Shaping an antibody against a STAS domain protein

The target is a STAS domain-containing protein from Gammaproteobacteria. Its site is a mostly helical surface, with hydrophobic side chains among polar and charged ones.

Target sequence: MVVDIYNIRLPNRFDFSHHKIFNQEIESLFKQSNVKEIHLDFSQVNYLDSSALGMLVLLSKKNEKLFGAKLSIKGAHGSAFEILEIAQMGRLYAFI

Starting antibody Fv: VH: QVQLVQSGAEVKKPGASVKVSCKASGYTFTDSLIHWVRQAPGQRLEWMGWIILEDGDTRYSQKFQDRVTITRDTSTTTAYMELSSLRSEDTAVYYCALGFPFEDINPSIIWGQGTMVTVSS VL: DIVMTQSPDSLAVSLGERATINCKSSQSLLNEEYELNLLAWYQQKPGQPPNLLIYWASYLASGVPDRFSGSGSGTDFTLTISSLQAEDVAVYYCHQSYSSPHTFGGGTKVEIK

In silico complex, binder last:
Amino acid sequence: MVVDIYNIRLPNRFDFSHHKIFNQEIESLFKQSNVKEIHLDFSQVNYLDSSALGMLVLLSKKNEKLFGAKLSIKGAHGSAFEILEIAQMGRLYAFI
Amino acid sequence: QVQLVQSGAEVKKPGASVKVSCKASGYTFTDSLIHWVRQAPGQRLEWMGWIILEDGDTRYSQKFQDRVTITRDTSTTTAYMELSSLRSEDTAVYYCALGFPFEDINPSIIWGQGTMVTVSS
Amino acid sequence: DIVMTQSPDSLAVSLGERATINCKSSQSLLNEEYELNLLAWYQQKPGQPPNLLIYWASYLASGVPDRFSGSGSGTDFTLTISSLQAEDVAVYYCHQSYSSPHTFGGGTKVEIK
């Protein structure tokens, strides 16, 4: 199975309560072979907290070791986009 | 855009207290953390402590622990730093800066404009 | 407390030339979980708050010119300005956020020769 783009859809509230679901998704991602791009779909995200930022940093570090895939944040808007910018996530993820 | 706007300059006598405010405007994070940092004239920056705006949890530098109190008002998204028993060496610019509490690994680029506190007899 | 030692205390560099500032911490700043060095570089001009240049030792902050770069890990760190510009005249501070209290270096004043 070829998976060029792996998409992870994030909830309305992307915070610590999503931690287990996010980690399960990441485990599924890292069972794949030859992933070229990883997209985090923020189109439904209206809120995130600092634990979500930590999860994004950890994903980036794990990706460096495994795939080296292109990382993108898709559809970030409003306050979620502002938080991601203030936290300098643009160095880890391309905003699309 | 998020901004941190601090209260105006203060002139105090030794032994008095000063309370500096730092209002976050534009956008507010529920788990935002506000650092307090000071800088005496010609000296390096010196971290004093932080507060988490959501729950009021604080951490203080041991140097200031006996004289500093950091508080917040969630309804106005404002943090306060009160320094008591002022001495002339407390003359400094006091800054607030925005931070994130989770593992403290994320940088902050948002600083208040600074509040000059002058302690003289 | 983690002691942050900067060198030199001041530096005079001709326009267009390279400026190099060193920072040494009394213990490692490497966060092993994230594999990131919790070291930042700030620029400060008179009458202004610090302005973030570099975070995690080597990541360029948004909006900062790419003539600025950071390197190093563990206890030894370097800020480099590849081609000094007039607007780069300032005091530069390294900063650790690895442990409380957060501490800053003593600063390096950069001037035009």

All structures and binding outcomes here come from computation, and none has been measured. Numbering runs sequentially along each chain. Binder residues are marked heavy or light, and unmarked residues are the target's. Each trial edits the incumbent, the best design so far.

Q: Characterise the effect of heavy Pro101→Lys/light Leu30→Tyr/light Tyr55→Phe on binding.

A: Favourable: predicted binding improves, and this becomes the incumbent. Light Phe55, in the framework, lacks the hydroxyl that bonded to the Gln88 backbone but still rests against Gln88 and Arg91. Heavy Lys101 only grazes Ser50, where proline packed, and light position 30 stays off the target. These contacts do not explain the gain.

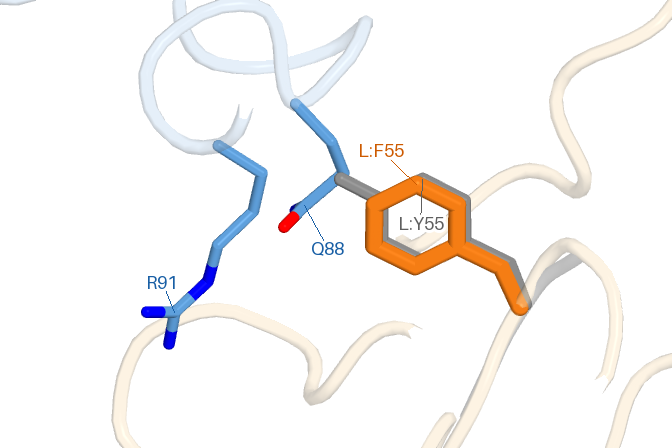
Light Tyr55→Phe beside Gln88 and Arg91, with the old side chain gray, the new one orange and target residues blue. In every panel, a dashed line is a polar contact in that particular model; some don't hold up in repeat predictions, and the text doesn't count them.

Q: Would the antibody bind better or worse after heavy Lys101→Tyr/light Glu35→Gly?

A: Worse, the model suggests. Either residue at heavy 101 merely brushes Ser50. In CDR-L1, however, glycine gives up a salt bridge to Lys65 and a backbone hydrogen bond to Lys61, the likelier cost.

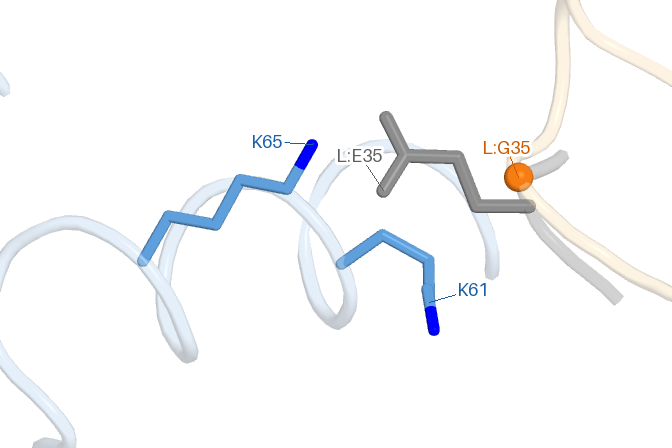
Light Glu35→Gly beside Lys61 and Lys65.

Q: True or false: with heavy Asp31→Ser/heavy Phe102→Tyr/light Tyr34→Val, the antibody no longer binds as well as the incumbent.

A: True, it is predicted to bind far less well. Heavy Ser31 loses aspartate's hydrogen bonds to Ser50. Light Val34 hardly reaches the helix where tyrosine covered Gly54, Val57 and Leu58. Heavy Tyr102 keeps the old contacts and adds Asp49, so suspicion falls on the other two edits.

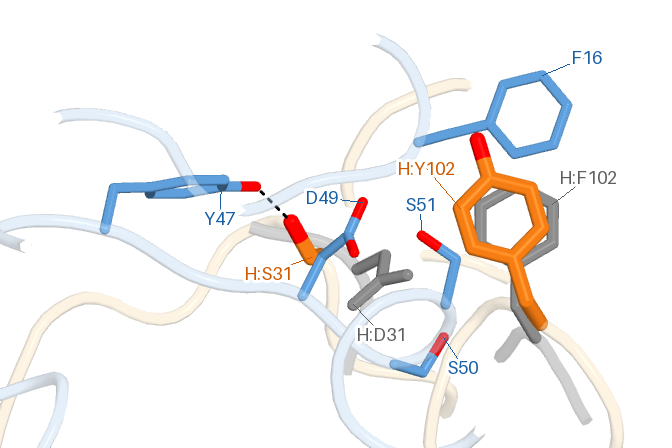
Heavy Asp31→Ser/heavy Phe102→Tyr near Asp49, Ser50 and Ser51.

Q: How does heavy Lys101→Glu/heavy Asn106→Thr/light Glu33→Gly alter recognition of the target?

A: Modelled recognition worsens. Heavy Thr106 only skims Ala87, against which asparagine packed, and heavy Phe102 loses Ser51. The other edited positions remain marginal. Looser CDR-H3 packing may be responsible.

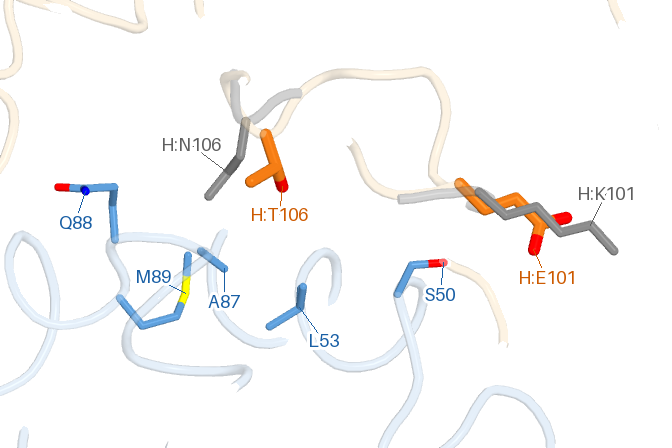
Heavy Asn106→Thr/heavy Lys101→Glu near Ser50, Leu53 and Ala87.

Q: Is heavy Phe29→Tyr/heavy Asp31→Leu/light Ala61→Asn an improvement or a regression in binding?

A: A predicted regression. Heavy Tyr29 leaves the hydrophobic pair Leu48 and Ile83, and heavy Leu31 has no polar group to bond with Ser50. Light Asn61 trades a backbone bond to Arg91 for a bond to Gln88, while light Ser62 loses its own to Gln88. The disengagement of CDR-H1 is a plausible cause.

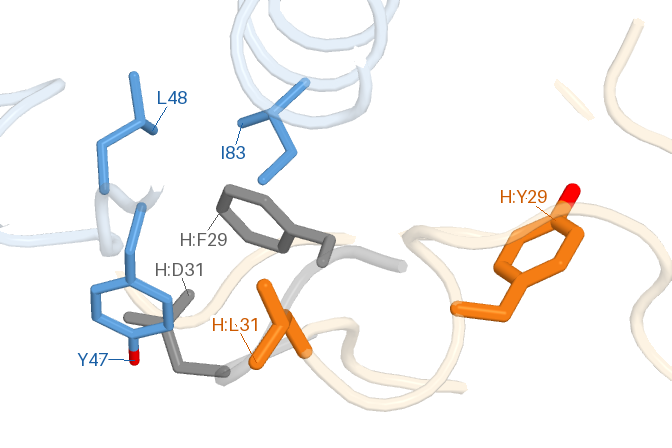
Heavy Asp31→Leu/heavy Phe29→Tyr near Tyr47, Leu48 and Ile83, with the old binder laid onto the new pose.

Q: Would heavy Asp31→Leu/light Leu60→Pro likely compromise the hold on the target?

A: Yes, the computed hold weakens. Light Pro60 keeps the backbone bond to Arg91 and adds packing there. Heavy Leu31 removes a negative charge near Asp49 but forfeits the Ser50 hydrogen bonds, which seem to be worth more than the repulsion costs.

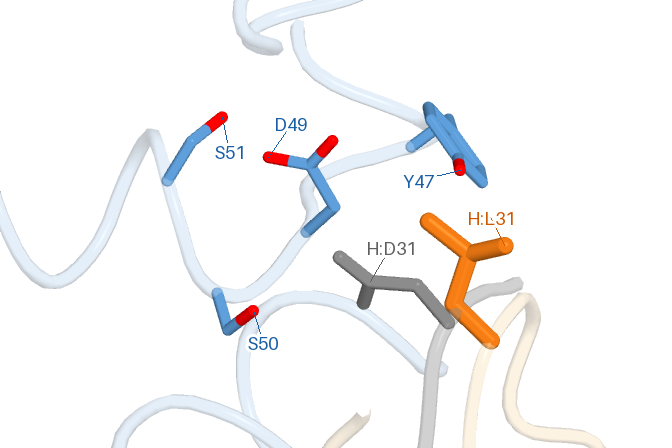
Heavy Asp31→Leu beside Asp49 and Ser50.

Q: Characterise the effect of heavy Ile109→Phe/light Glu32→Lys/light Tyr34→Leu on binding.

A: Strongly unfavourable: predicted binding suffers greatly. Light Leu34 retains Gly54 but loses Val57 and Leu58. Heavy Phe109 extends from Ile86 to Ala87 and Gln88, and light position 32 stays clear of the target. The pose also shifts, with heavy Thr28 bonding to Glu82 and heavy Asp31 releasing the Ser50 backbone, so blame is hard to assign.

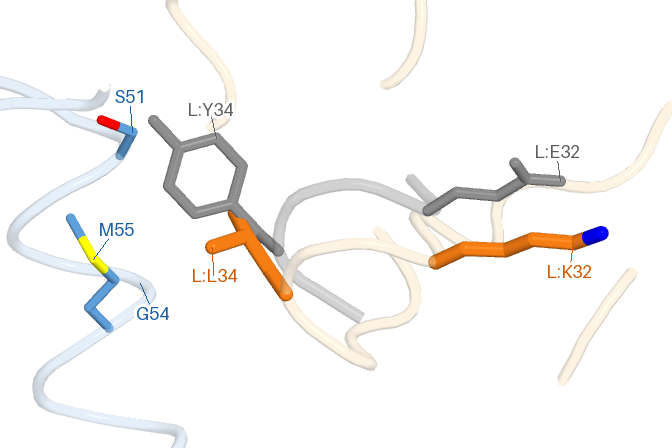
Light Tyr34→Leu/light Glu32→Lys near Ser51, Gly54 and Met55, with the old binder laid onto the new pose.

Q: Would the antibody bind better or worse after heavy Asp31→Tyr/heavy Glu103→Met/light Ala61→Tyr?

A: Neither; binding is expected to be similar, and the incumbent stays. Heavy Tyr31 exchanges the Ser50 bonds for one to Tyr47, and light Tyr61 adds packing against Gln88. Heavy Met103 makes no lasting contact where glutamate grazed Ser51 and Gly54. Gains and losses may cancel.

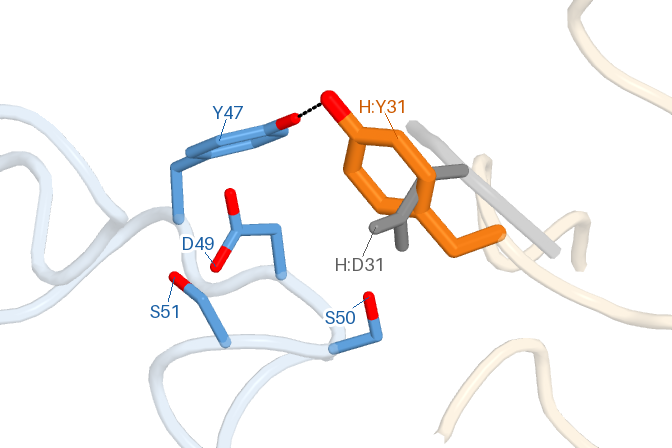
Heavy Asp31→Tyr beside Tyr47, Asp49 and Ser50.

Q: True or false: with heavy Phe29→Met/light Tyr34→Trp, the antibody no longer binds as well as the incumbent.

A: False; it is predicted to bind about as well, though the edits are not kept. Heavy Met29 preserves contact with Leu48 and Ile83 and adds Asp49 and Ser50. Light Trp34 spans Gly54, Val57 and Leu58 as tyrosine does. Glycine leaves room on a helix face, which probably suits a broad, flat ring.

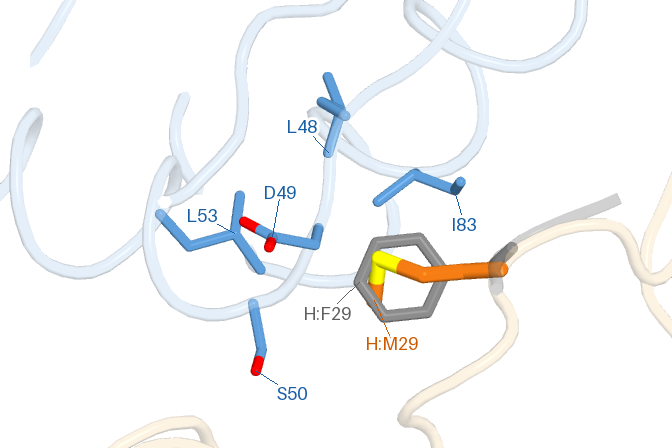
Heavy Phe29→Met among Leu48, Asp49, Ser50 and Ile83.

Q: How does heavy Thr28→Asn/light Ser62→Gly alter recognition of the target?

A: Recognition worsens in the model. Heavy position 28 makes no steady contact either way, and light Gly62 keeps the backbone bond to Gln88. Neighbouring heavy Phe29 slips off Ile83, so the effect may be indirect.

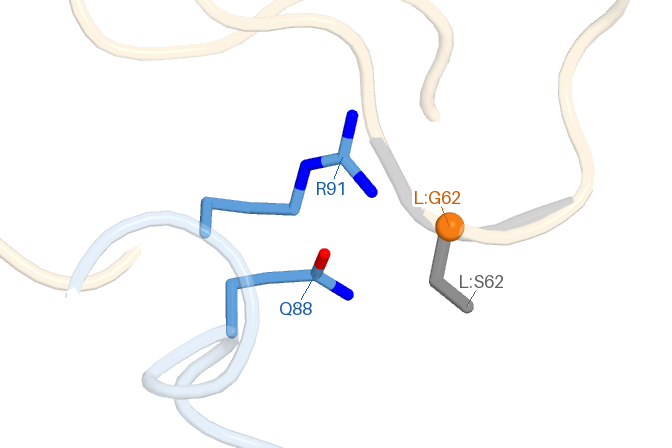
Light Ser62→Gly beside Gln88 and Arg91.

Q: Is light Tyr34→Val/light Ser62→Asp an improvement or a regression in binding?

A: A large predicted regression. Light Asp62 keeps the Gln88 bond and gains a salt bridge to Arg91, but light Val34 holds only Leu58, abandoning Gly54 and Val57. A steep drop again accompanies removal of this ring, making it the leading suspect.

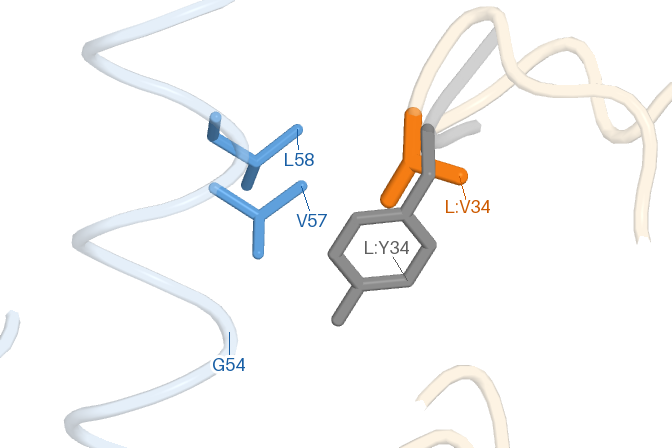
Light Tyr34→Val beside Gly54, Val57 and Leu58.

Q: Would heavy Gly26→Tyr/heavy Phe100→Leu/light Glu33→Ile likely compromise the hold on the target?

A: Yes, a weaker hold is expected. Heavy Leu100 keeps Ile86 and Ala87 but no longer reaches Ser50 and Leu53. That loss, with others nearby, apparently outweighs a new hydrogen bond from heavy Tyr26 to Glu82. Light position 33 still just brushes Leu58.

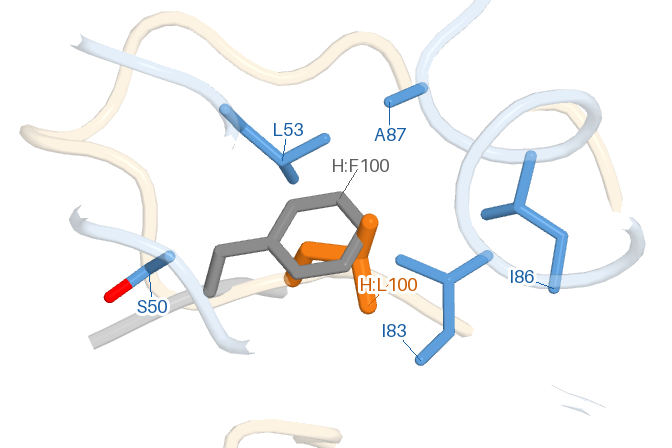
Heavy Phe100→Leu among Ser50, Leu53, Ile86 and Ala87.

Q: Characterise the effect of heavy Glu103→Phe/heavy Ile109→Phe on binding.

A: Favourable: computed binding improves, giving a new incumbent. Where glutamate scarcely met the target, heavy Phe103 lies against Ser50, Leu53, Gly54, Val57 and Met89. This largely nonpolar patch should suit a ring better than a carboxylate, and the earlier methionine did not settle on it. Heavy position 109 also moves from Ile86 to Gln88, so the credit cannot be separated.

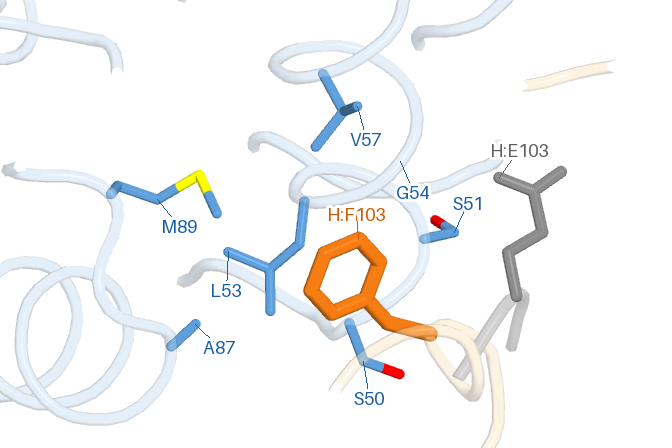
Heavy Glu103→Phe among Leu53, Gly54, Val57 and Met89.

Q: Would the antibody bind better or worse after heavy Glu54→Gly/heavy Asn106→Gly/heavy Ser108→Leu?

A: Better, by prediction, and all three edits are kept. None of the new residues steadily touches the target, and heavy position 106 loses a hydrogen bond to the Ala87 backbone. Heavy Phe109 gains Ile86 and heavy Phe29 gains Leu48, while heavy Phe103 leaves Ser50. Freer loops may seat the rings better, but the contacts leave the cause open.

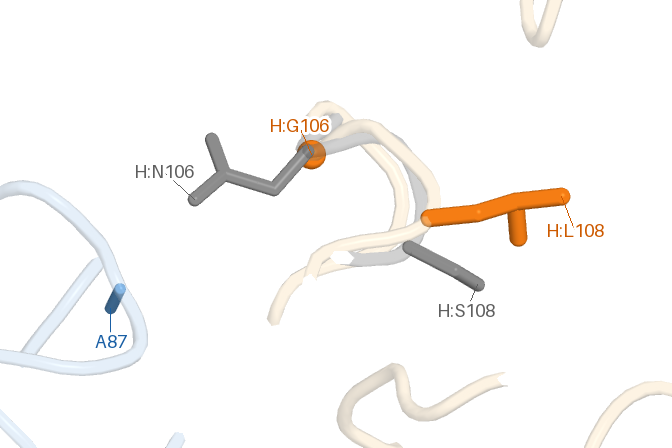
Heavy Asn106→Gly/heavy Ser108→Leu near Ala87.

Q: True or false: with heavy Pro107→Gly/heavy Leu108→Ser/light Phe55→Tyr, the antibody no longer binds as well as the incumbent.

A: True, its modelled binding is weaker. Light Tyr55 only skims Gln88 and Arg91, where phenylalanine packed. Neither heavy position contacts the target, yet heavy Phe100 loses Leu53 and heavy Phe103 trades Gly54 for Ala87, suggesting a change in CDR-H3 shape.

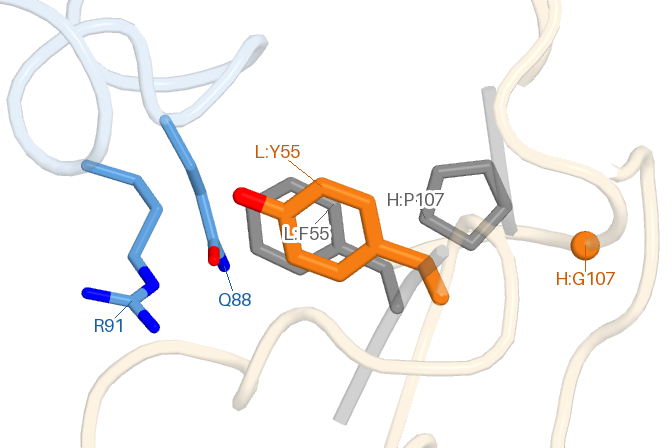
Light Phe55→Tyr/heavy Pro107→Gly with Gln88 and Arg91.

The best design, predicted to bind far better than the start, carries heavy Glu54→Gly/Pro101→Lys/Glu103→Phe/Asn106→Gly/Ser108→Leu/Ile109→Phe and light Leu30→Tyr/Tyr55→Phe.

Final sequence: VH: QVQLVQSGAEVKKPGASVKVSCKASGYTFTDSLIHWVRQAPGQRLEWMGWIILGDGDTRYSQKFQDRVTITRDTSTTTAYMELSSLRSEDTAVYYCALGFKFFDIGPLFIWGQGTMVTVSS VL: DIVMTQSPDSLAVSLGERATINCKSSQSLYNEEYELNLLAWYQQKPGQPPNLLIFWASYLASGVPDRFSGSGSGTDFTLTISSLQAEDVAVYYCHQSYSSPHTFGGGTKVEIK

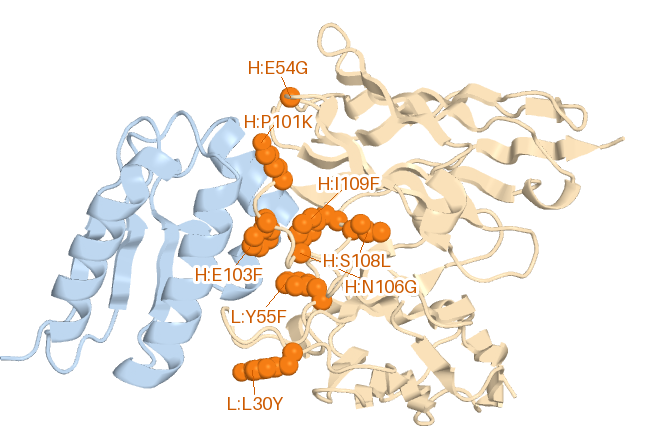
The final complex, with the target pale blue, the binder pale orange and side chains that differ from the start as orange spheres.

The predictions favour aromatic rings over this target's hydrophobic helices: heavy Phe100 spanning Leu53 to Ile86, heavy Phe103 on Leu53, Val57 and Met89, and tyrosine or tryptophan at light 34 over Gly54, Val57 and Leu58. Heavy Phe109 and light Phe55 meet Gln88, and phenylalanine or methionine at heavy 29 covers Leu48 and Ile83. Around these, the predictions favour polar partners, with heavy Asp31 and the heavy Phe102 backbone bonding to Ser50, and light Glu35 pairing with Lys65.

Because the edits come in groups, the cautions are inferences. The predictions disfavour smaller aliphatic residues at light 34 or heavy 100, glycine at light 35, and dropping the hydrogen bonds of heavy 31 without a replacement. They also favour keeping heavy Pro107 and heavy Leu108, which may position the CDR-H3 rings without touching the target themselves.